# Fitting a nanobody to an exposed strand

How do you grip a surface where greasy side chains, charged groups and backbone hydrogen-bonding sites lie side by side? Covering the first pays, but burying the others without partners costs. That is the problem posed by the strands and loops of our target, a translation elongation factor-like protein from unclassified Candidatus Peregrinibacteria.

Here is the target: MKTCGVCEGYFDKIEVAIIKLTGTLKVGERIIFEKIDGLFEQKVESMQINRKDVKRAKAGSDIGLKVAMKPNVGTTVYKVIQ

And here is the starting nanobody: QVQLQESGGGLVQPGGSLRLSCAASGSTSDILVMGWYRQAPGKQRELVAAITREGNSLYADSVKGRFTISRDNAKNTVYLQMNSLKPEDTAVYYCTAQAASSPRVYWGQGTQVTVSS

Predicted complex (target, then binder):
């Protein structure tokens, strides 16, 4: 696995995490992050930059990432490499 | 529902080795990430290692090069090979697993590892 970002915040009502990317991320890739009760793996179903849907984003971007569970704020987000 | 049962803990001298196993049972059709946490007396739980169904692993810095995580998907079982054990590795080790069908993370009851001369 490879680090791809850090969770900076979370909007509960829309289930979106704010991620500062440190690597490239694409829709369809799988990610892992720590939530309150352990590690959680999900597929990237959608992400946004500046409120616009994107299929990929580069290192240095701040993205809105749709998540099934709230990541711990400050946690590292890992990308599954395959 | 998924139940996790750890085994392989025990007492070992510094520099020794142990292999932990954790078998998942119940509704195990799709188990995603599996992993190991540990908790020493008076300390917070910490992630030790994790492995995806595809075999991608990560390790805490304190165990890199000494511990190896692996899994057998046909048996829904995860392993932790612990080499070059140190007294600071003394803890209760907990297995975790995430089912694909649920946001839940399942936990075992733990197995004690004690490293002492």
């Amino acid at each position: 696995m490879k680090t791809c970002g850090v969770c900076e915040g979370y909007f509960d009502k829309i289930e979106v995490a704010i991620i500062k990317l440190t690597g490239t991320l694409k829709v369809g890739e799988r990610i892992i992050f720590e939530k309150i009760d352990g590690l959680f793996e999900q597929k990237v179903e959608s992400m946004q930059i500046n409120r616009k849907d994107v299929k990929r984003a580069k290192a240095g971007s701040d993205i809105g990432l749709k998540v099934a569970m709230k990541p711990n704020v400050g946690t590292t987000v890992y990308k599954v490499i395959q | 529902q998924v139940q996790l049962q750890e085994s392989g803990g025990g007492l070992v001298q510094p520099g020794g080795s142990l292999r932990l196993s954790c078998a998942a049972s119940g509704s195990t059709s799709d188990i995603l990430v599996m992993g190991w946490y540990r908790q020493a007396p008076g300390k917070q739980r910490e992630l030790v290692a994790a492995i995806t169904r595809e075999g991608n692993s990560l390790y805490a810095d304190s165990v890199k090069g000494r511990f190896t995580i692996s899994r057998d998907n046909a048996k829904n079982t995860v392993y932790l090979q612990m080499n070059s054990l140190k007294p600071e590795d003394t803890a209760v080790y907990y297995c975790t697993a995430q089912a694909a069908s649920s946001p839940r993370v399942y936990w075992g009851q733990g197995t004690q590892v004690t490293v002492s001369s």

Every structure and binding outcome we discuss is a computer prediction, not a measurement. Each trial makes replacements in the template, the best design so far. Numbering runs sequentially along each chain, with no antibody scheme, and residues belong to the binder unless I assign them to the target.

## Trial 1: E54->K

Adding E54->K to the binder should leave predicted binding about the same. In CDR2, E54 sits near a like charge, target E41. Lysine removes that pairing but only grazes target Q82, so the repulsion probably costs little. We keep glutamate.

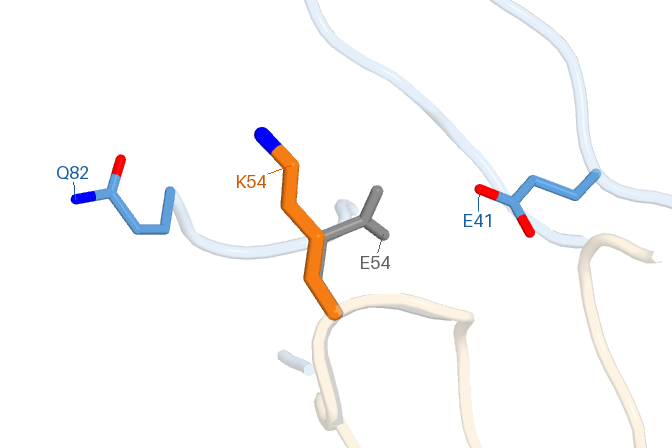
E54->K with target E41 and Q82, showing the old side chain in gray, the new in orange and target residues in blue. Only one of the repeated predictions is pictured each time, with dashes for its possible hydrogen bonds; only those that persist from model to model count as bonds in the text.

## Trial 2: L32->I, A50->G, T52->V, S57->P

When these four replacements enter the template, predicted binding is weakened. L32 in CDR1 had rested against target E41, and T52 against target M1 and V80, while A50 and S57 made only glancing contact. The variant cannot be placed reliably, so we cannot assign blame, and we drop it.

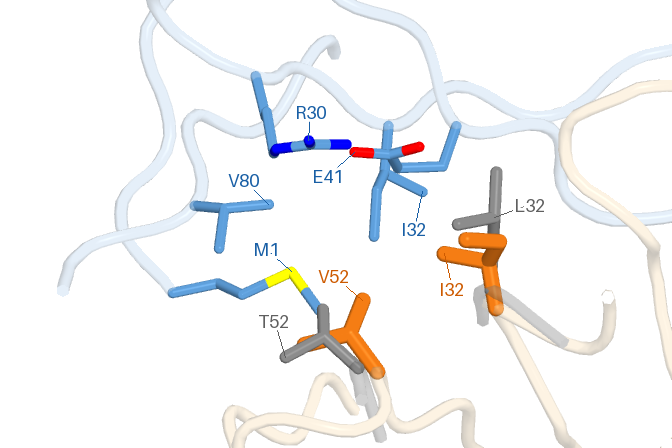
T52->V and L32->I, with target M1, R30, I32, E41 and V80.

## Trial 3: L32->I

Binding with L32->I alone is predicted to worsen sharply. Isoleucine is as greasy as the leucine that lay against target E41, yet no dependable complex emerges. It branches closer to the backbone, which may disturb neighboring V33 and its backbone hydrogen bond to target E41. Leucine stays.

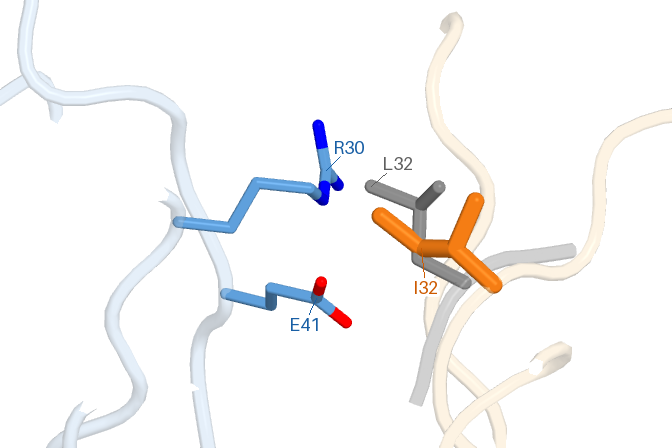
L32->I, with target R30 and E41.

## Trial 4: N56->Q, L58->F, Q98->N, P103->G

Given these replacements, the binder is expected to bind much as before. Q56 adds a hydrogen bond to the backbone of target M1, and F58 covers target M1 and Y78 as leucine did. In CDR3, N98 keeps the bond to target E41's backbone but packs less, and G103 largely releases target M69. Gains and losses may cancel, and the template stands.

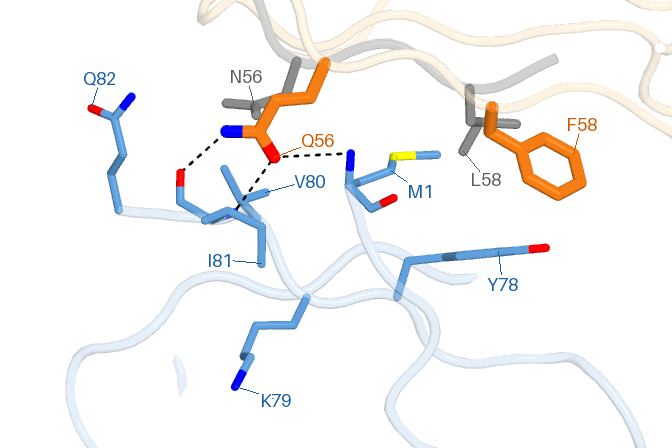
N56->Q and L58->F, with target M1, Y78, V80 and I81.

## Trial 5: L32->I, E54->L, N56->F

Adding this trio should make predicted binding far weaker. Phenylalanine cannot supply N56's hydrogen bond to the backbone of target I81, though the new geometry is too uncertain to read. L32->I is damaging alone and could explain the whole loss. We keep none of them.

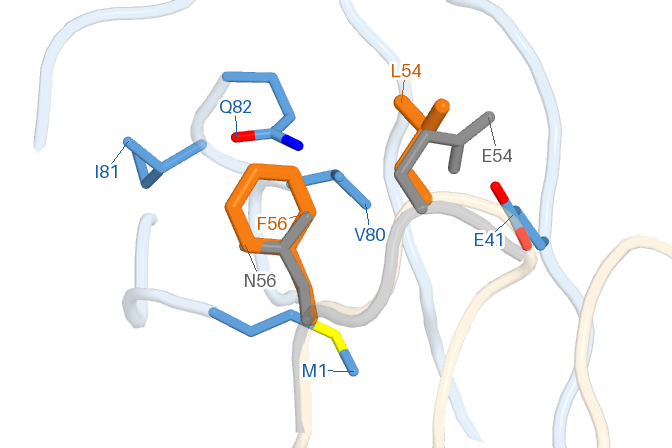
N56->F and E54->L, laid onto the earlier pose, with target M1, E41, V80 and I81.

## Trial 6: V105->G

When V105->G is introduced, computed binding is greatly improved. This CDR3 valine had pressed against target G38, whereas glycine merely brushes target K35 and D37.

Why should less side chain help? Look at the framework: Y37 now packs against target L39, L47 against target E34, and W107 against target G38, although Q98 loses its packing on target E41. The branched valine may have held the two surfaces apart. This becomes the template.

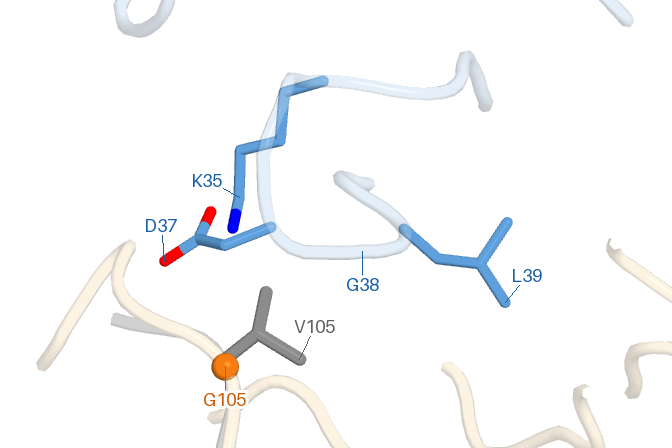
V105->G, with target K35, D37, G38 and L39.

## Trial 7: L32->T

Predicted binding with L32->T falls steeply. Both side chains only skim target E41, but with threonine, V33 and Q98 lose their hydrogen bonds to that residue, and V33 leaves target I32. Leucine, which we retain, seems to matter by positioning its neighbors.

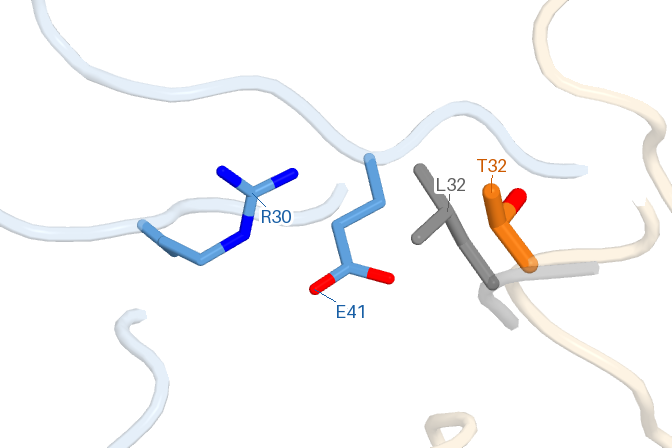
L32->T, with target R30 and E41.

## Trial 8: N56->G, S57->G, L58->N, Q98->R

If the binder receives this set, it is expected to bind far worse. The old side chains covered target M1, V80, Y78 and F40, and the variant has no trustworthy placement. Lost packing and a floppier CDR2 are plausible causes, but we cannot separate them. The template is unchanged.

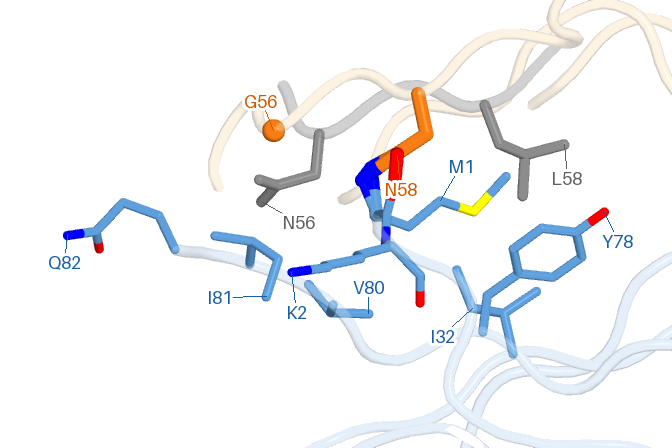
L58->N and N56->G, with target M1, I32, Y78 and V80.

## Trial 9: A50->D, T52->N, L58->R, G105->R

Adding these four should weaken modelled binding severely. T52 and L58 had packed against target M1, with L58 also on target Y78. Charges may be unwelcome on that greasy patch, but without a credible structure this remains a guess. We discard the set.

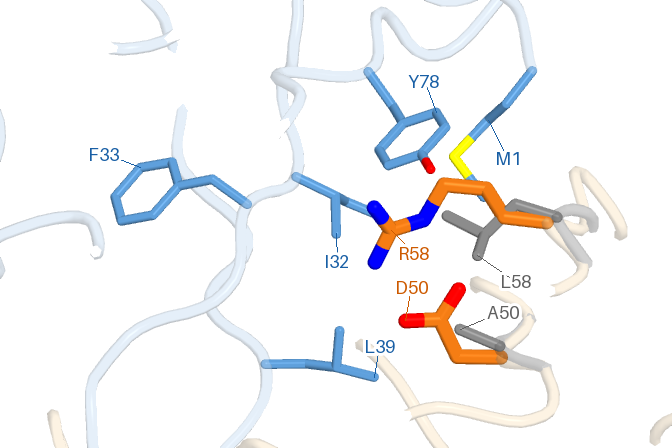
L58->R and A50->D, laid onto the earlier pose, with target M1, I32, L39 and Y78.

## Trial 10: N56->E, S57->R, G105->H

When these replacements are introduced, predicted binding is much weakened. E56 adds a hydrogen bond to the backbone of target M1, and R57 stays peripheral. H105 fills the space beside target D37 and G38, bonding to the backbone of target L39. But V33 loses its packing on target I32 and E41 and its backbone bond to the latter. Local gains apparently cannot pay for that, so we keep the template.

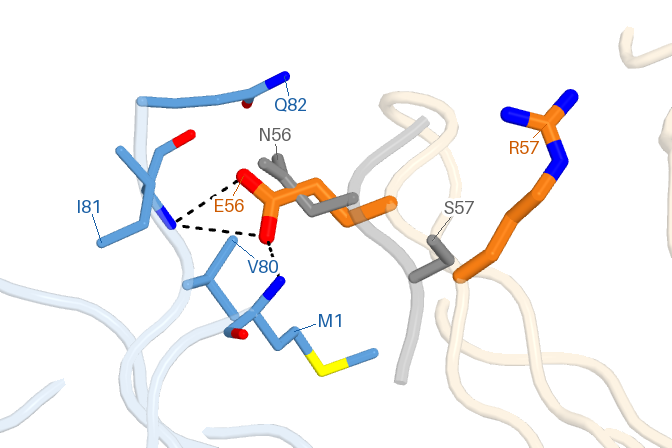
N56->E and S57->R, with target M1, V80, I81 and Q82.

## Trial 11: A100->R

Binding with A100->R worsens in the prediction. Neither side chain at this CDR3 position holds a steady contact with the target, yet V33's backbone bond to target E41 disappears. The contacts do not explain how, and alanine stays.

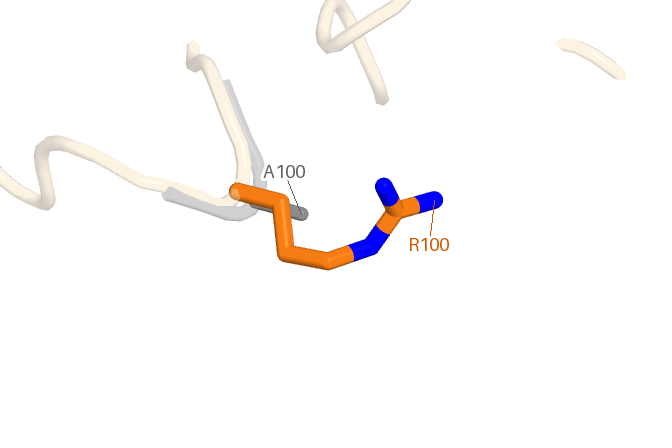
A100->R, with no target residue near enough to draw.

## Trial 12: S57->A, S102->T, G105->N

Given these three, the binder is expected to bind better. Where glycine hardly touched, N105 hydrogen-bonds to target K35 and the backbone of target L39, bonds through its own backbone to target D37, and lies against target G38. A compact amide suits a turn so rich in polar groups.

Elsewhere A50 gains target L39 and L58 gains target I32, while T52 and W107 lose some packing. With A57 marginal and T102 out of contact, N105 is the likeliest contributor, though it is not tested alone. All three enter the template.

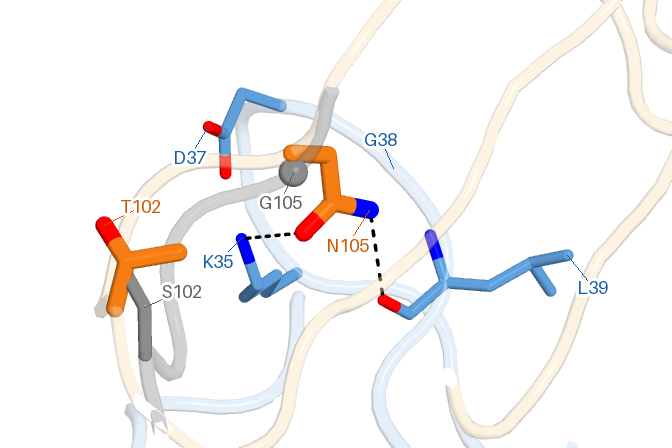
G105->N and S102->T, with target K35, D37, G38 and L39.

## Trial 13: L32->S, Q98->S, R104->W, N105->S

Adding this group should make computed binding far weaker. S98 bonds to the backbone of target L39 but gives up target F40 and E41. S105 still bonds to target K35 and D37, and W104 is as peripheral as arginine was. V33 loses packing on target I32 and E41, recalling the disturbance with L32->T, though any of the four could contribute. None is kept.

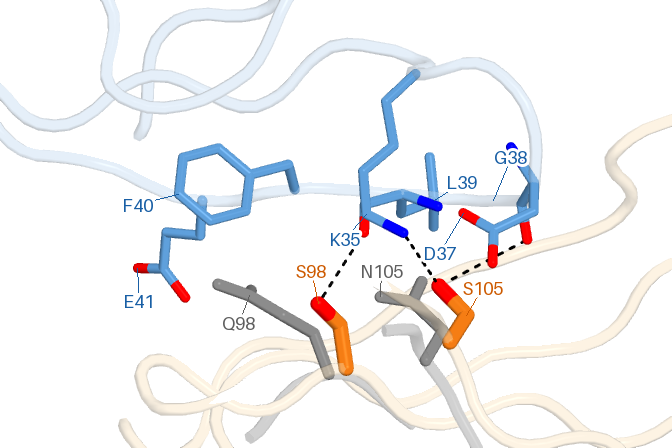
N105->S and Q98->S, with target K35, D37, L39, F40 and E41.

## Trial 14: N56->S, Q98->M, A100->R, P103->G

When these four enter the template, predicted binding is improved. M98 trades glutamine's hydrogen bond for packing along target L39, F40 and E41, a stretch that plausibly suits a flexible, nonpolar chain. S56 exchanges packing for a bond to the backbone of target M1. G103 releases target M69 but keeps its backbone bond to target K35.

Notice that R100, still without a steady partner, was unfavorable alone, so it may be just a passenger. We carry all four forward.

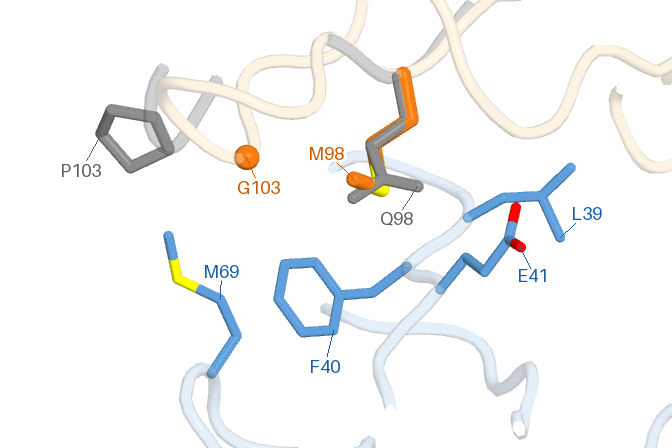
Q98->M and P103->G, with target L39, F40, E41 and M69.

## Trial 15: T96->H

Modelled binding with T96->H worsens greatly. At the base of CDR3, histidine packs against target L39, which threonine only grazed. In exchange, V33 loses target I32 and L39 and its bond to target E41, and R100 approaches a like charge, target R30. The ring probably acts as a wedge, and we retain threonine.

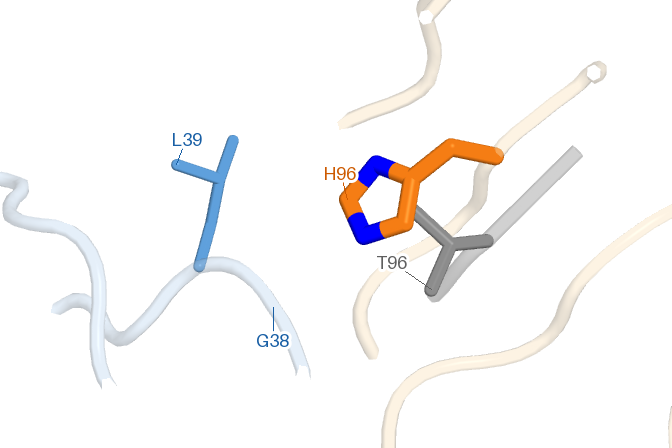
T96->H, with target G38 and L39.

## Trial 16: A50->I

If the binder is given A50->I, it is expected to bind far worse. Alanine touches just target L39, while isoleucine also reaches target M1, I32 and Y78. That sounds attractive, but L47 loses target E34 and L39, and T52 shifts from target M1 to V80. The extra bulk seems to displace its neighbors. Alanine stays.

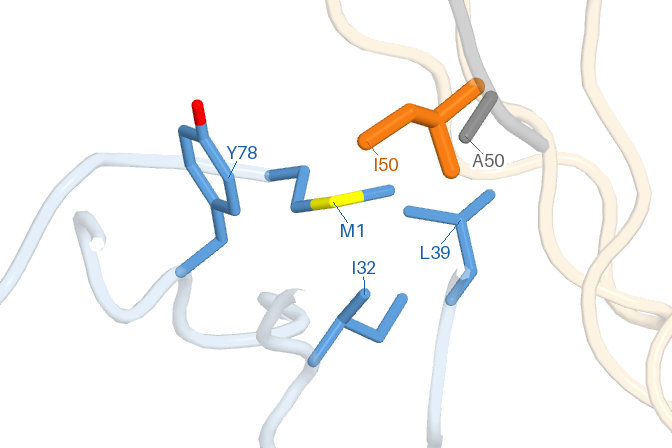
A50->I, with target M1, I32, L39 and Y78.

## Trial 17: A50->K, L58->V, G103->R, N105->T

Adding these replacements should leave predicted binding much weaker. The binder docks differently, with K50 forming a salt bridge to target E34, and R103 and T105 pairing backbones with target L39 and D37. Meanwhile, V58 abandons target M1 and Y78. The new bonds apparently cannot replace the old fit, and the template stands.

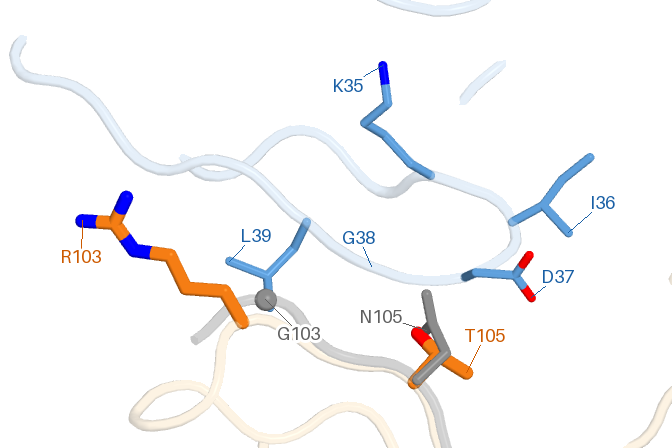
N105->T and G103->R, with the old binder laid onto the new pose, beside target K35 through L39.

## Trial 18: L58->F, T102->K, G103->Y

When this trio is introduced, computed binding is weakened. F58 retains target M1 and Y78, and K102 finds no steady partner. Y103 keeps the backbone bond to target K35 and adds packing on target F40, A68 and M69. These contacts do not explain the loss, and we keep the template.

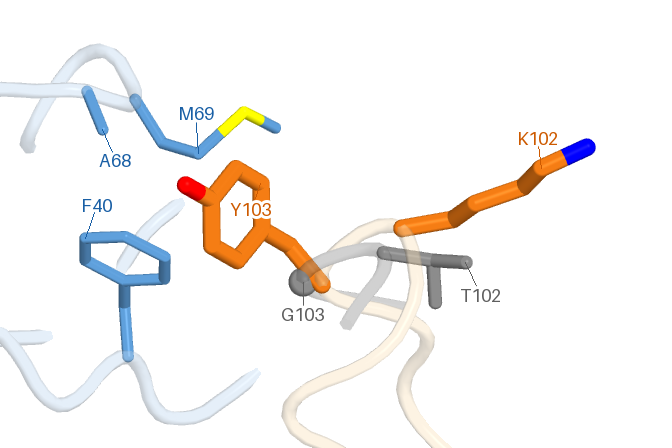
G103->Y and T102->K, with target F40, A68 and M69.

## Trial 19: E54->K, L58->Y, T96->W, M98->Y

Binding with these four is predicted to worsen drastically. T96 and M98 both lay beside target L39, so two large rings may overcrowd that spot, as histidine at 96 seemed to. There is no reliable complex in which to check this, and we drop the set.

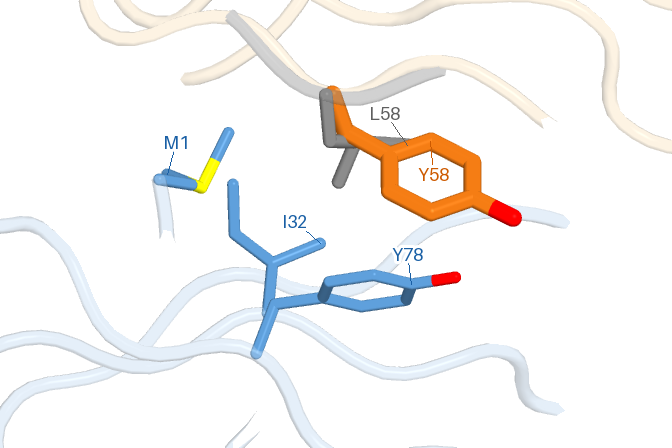
L58->Y, laid onto the earlier pose, with target M1, I32 and Y78.

## What this target wants

The best design comes from trial 14 and is predicted to bind far better than the start. It carries N56->S, S57->A, Q98->M, A100->R, S102->T, P103->G and V105->N.

Here is its sequence: QVQLQESGGGLVQPGGSLRLSCAASGSTSDILVMGWYRQAPGKQRELVAAITREGSALYADSVKGRFTISRDNAKNTVYLQMNSLKPEDTAVYYCTAMARSTGRNYWGQGTQVTVSS

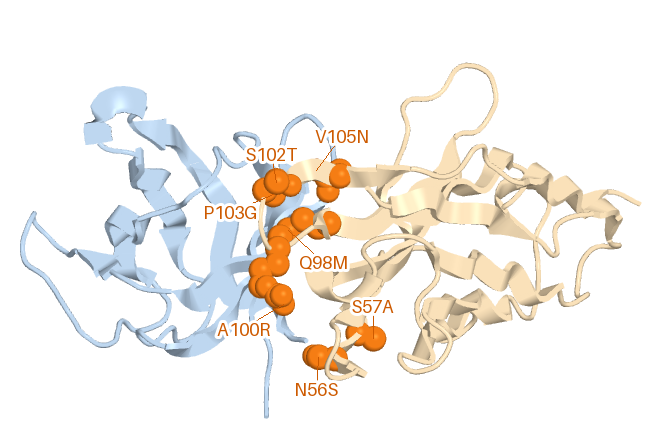
The final complex, with the target pale blue, the binder pale orange and side chains that differ from the start as orange spheres.

The predictions favor a snug, mostly nonpolar fit around target L39, made by V33, Y37, L47, a small A50 and a flexible M98, with Y37 also bonding to target E34. They favor preserving V33's backbone bond to target E41, with leucine beside it at 32.

On one flank, they favor a hydrophobic residue at 58 over target M1 and Y78, with S56 and A57 bonding to the backbone of target M1. On the other, they favor glycine over valine at 105, and the best designs use asparagine, which joins G103 and W107 in hydrogen bonding along target K35 to L39.

They disfavor isoleucine or threonine at 32 and added bulk at 50 or 96. Above all, they disfavor new contacts that come at the expense of the central ones.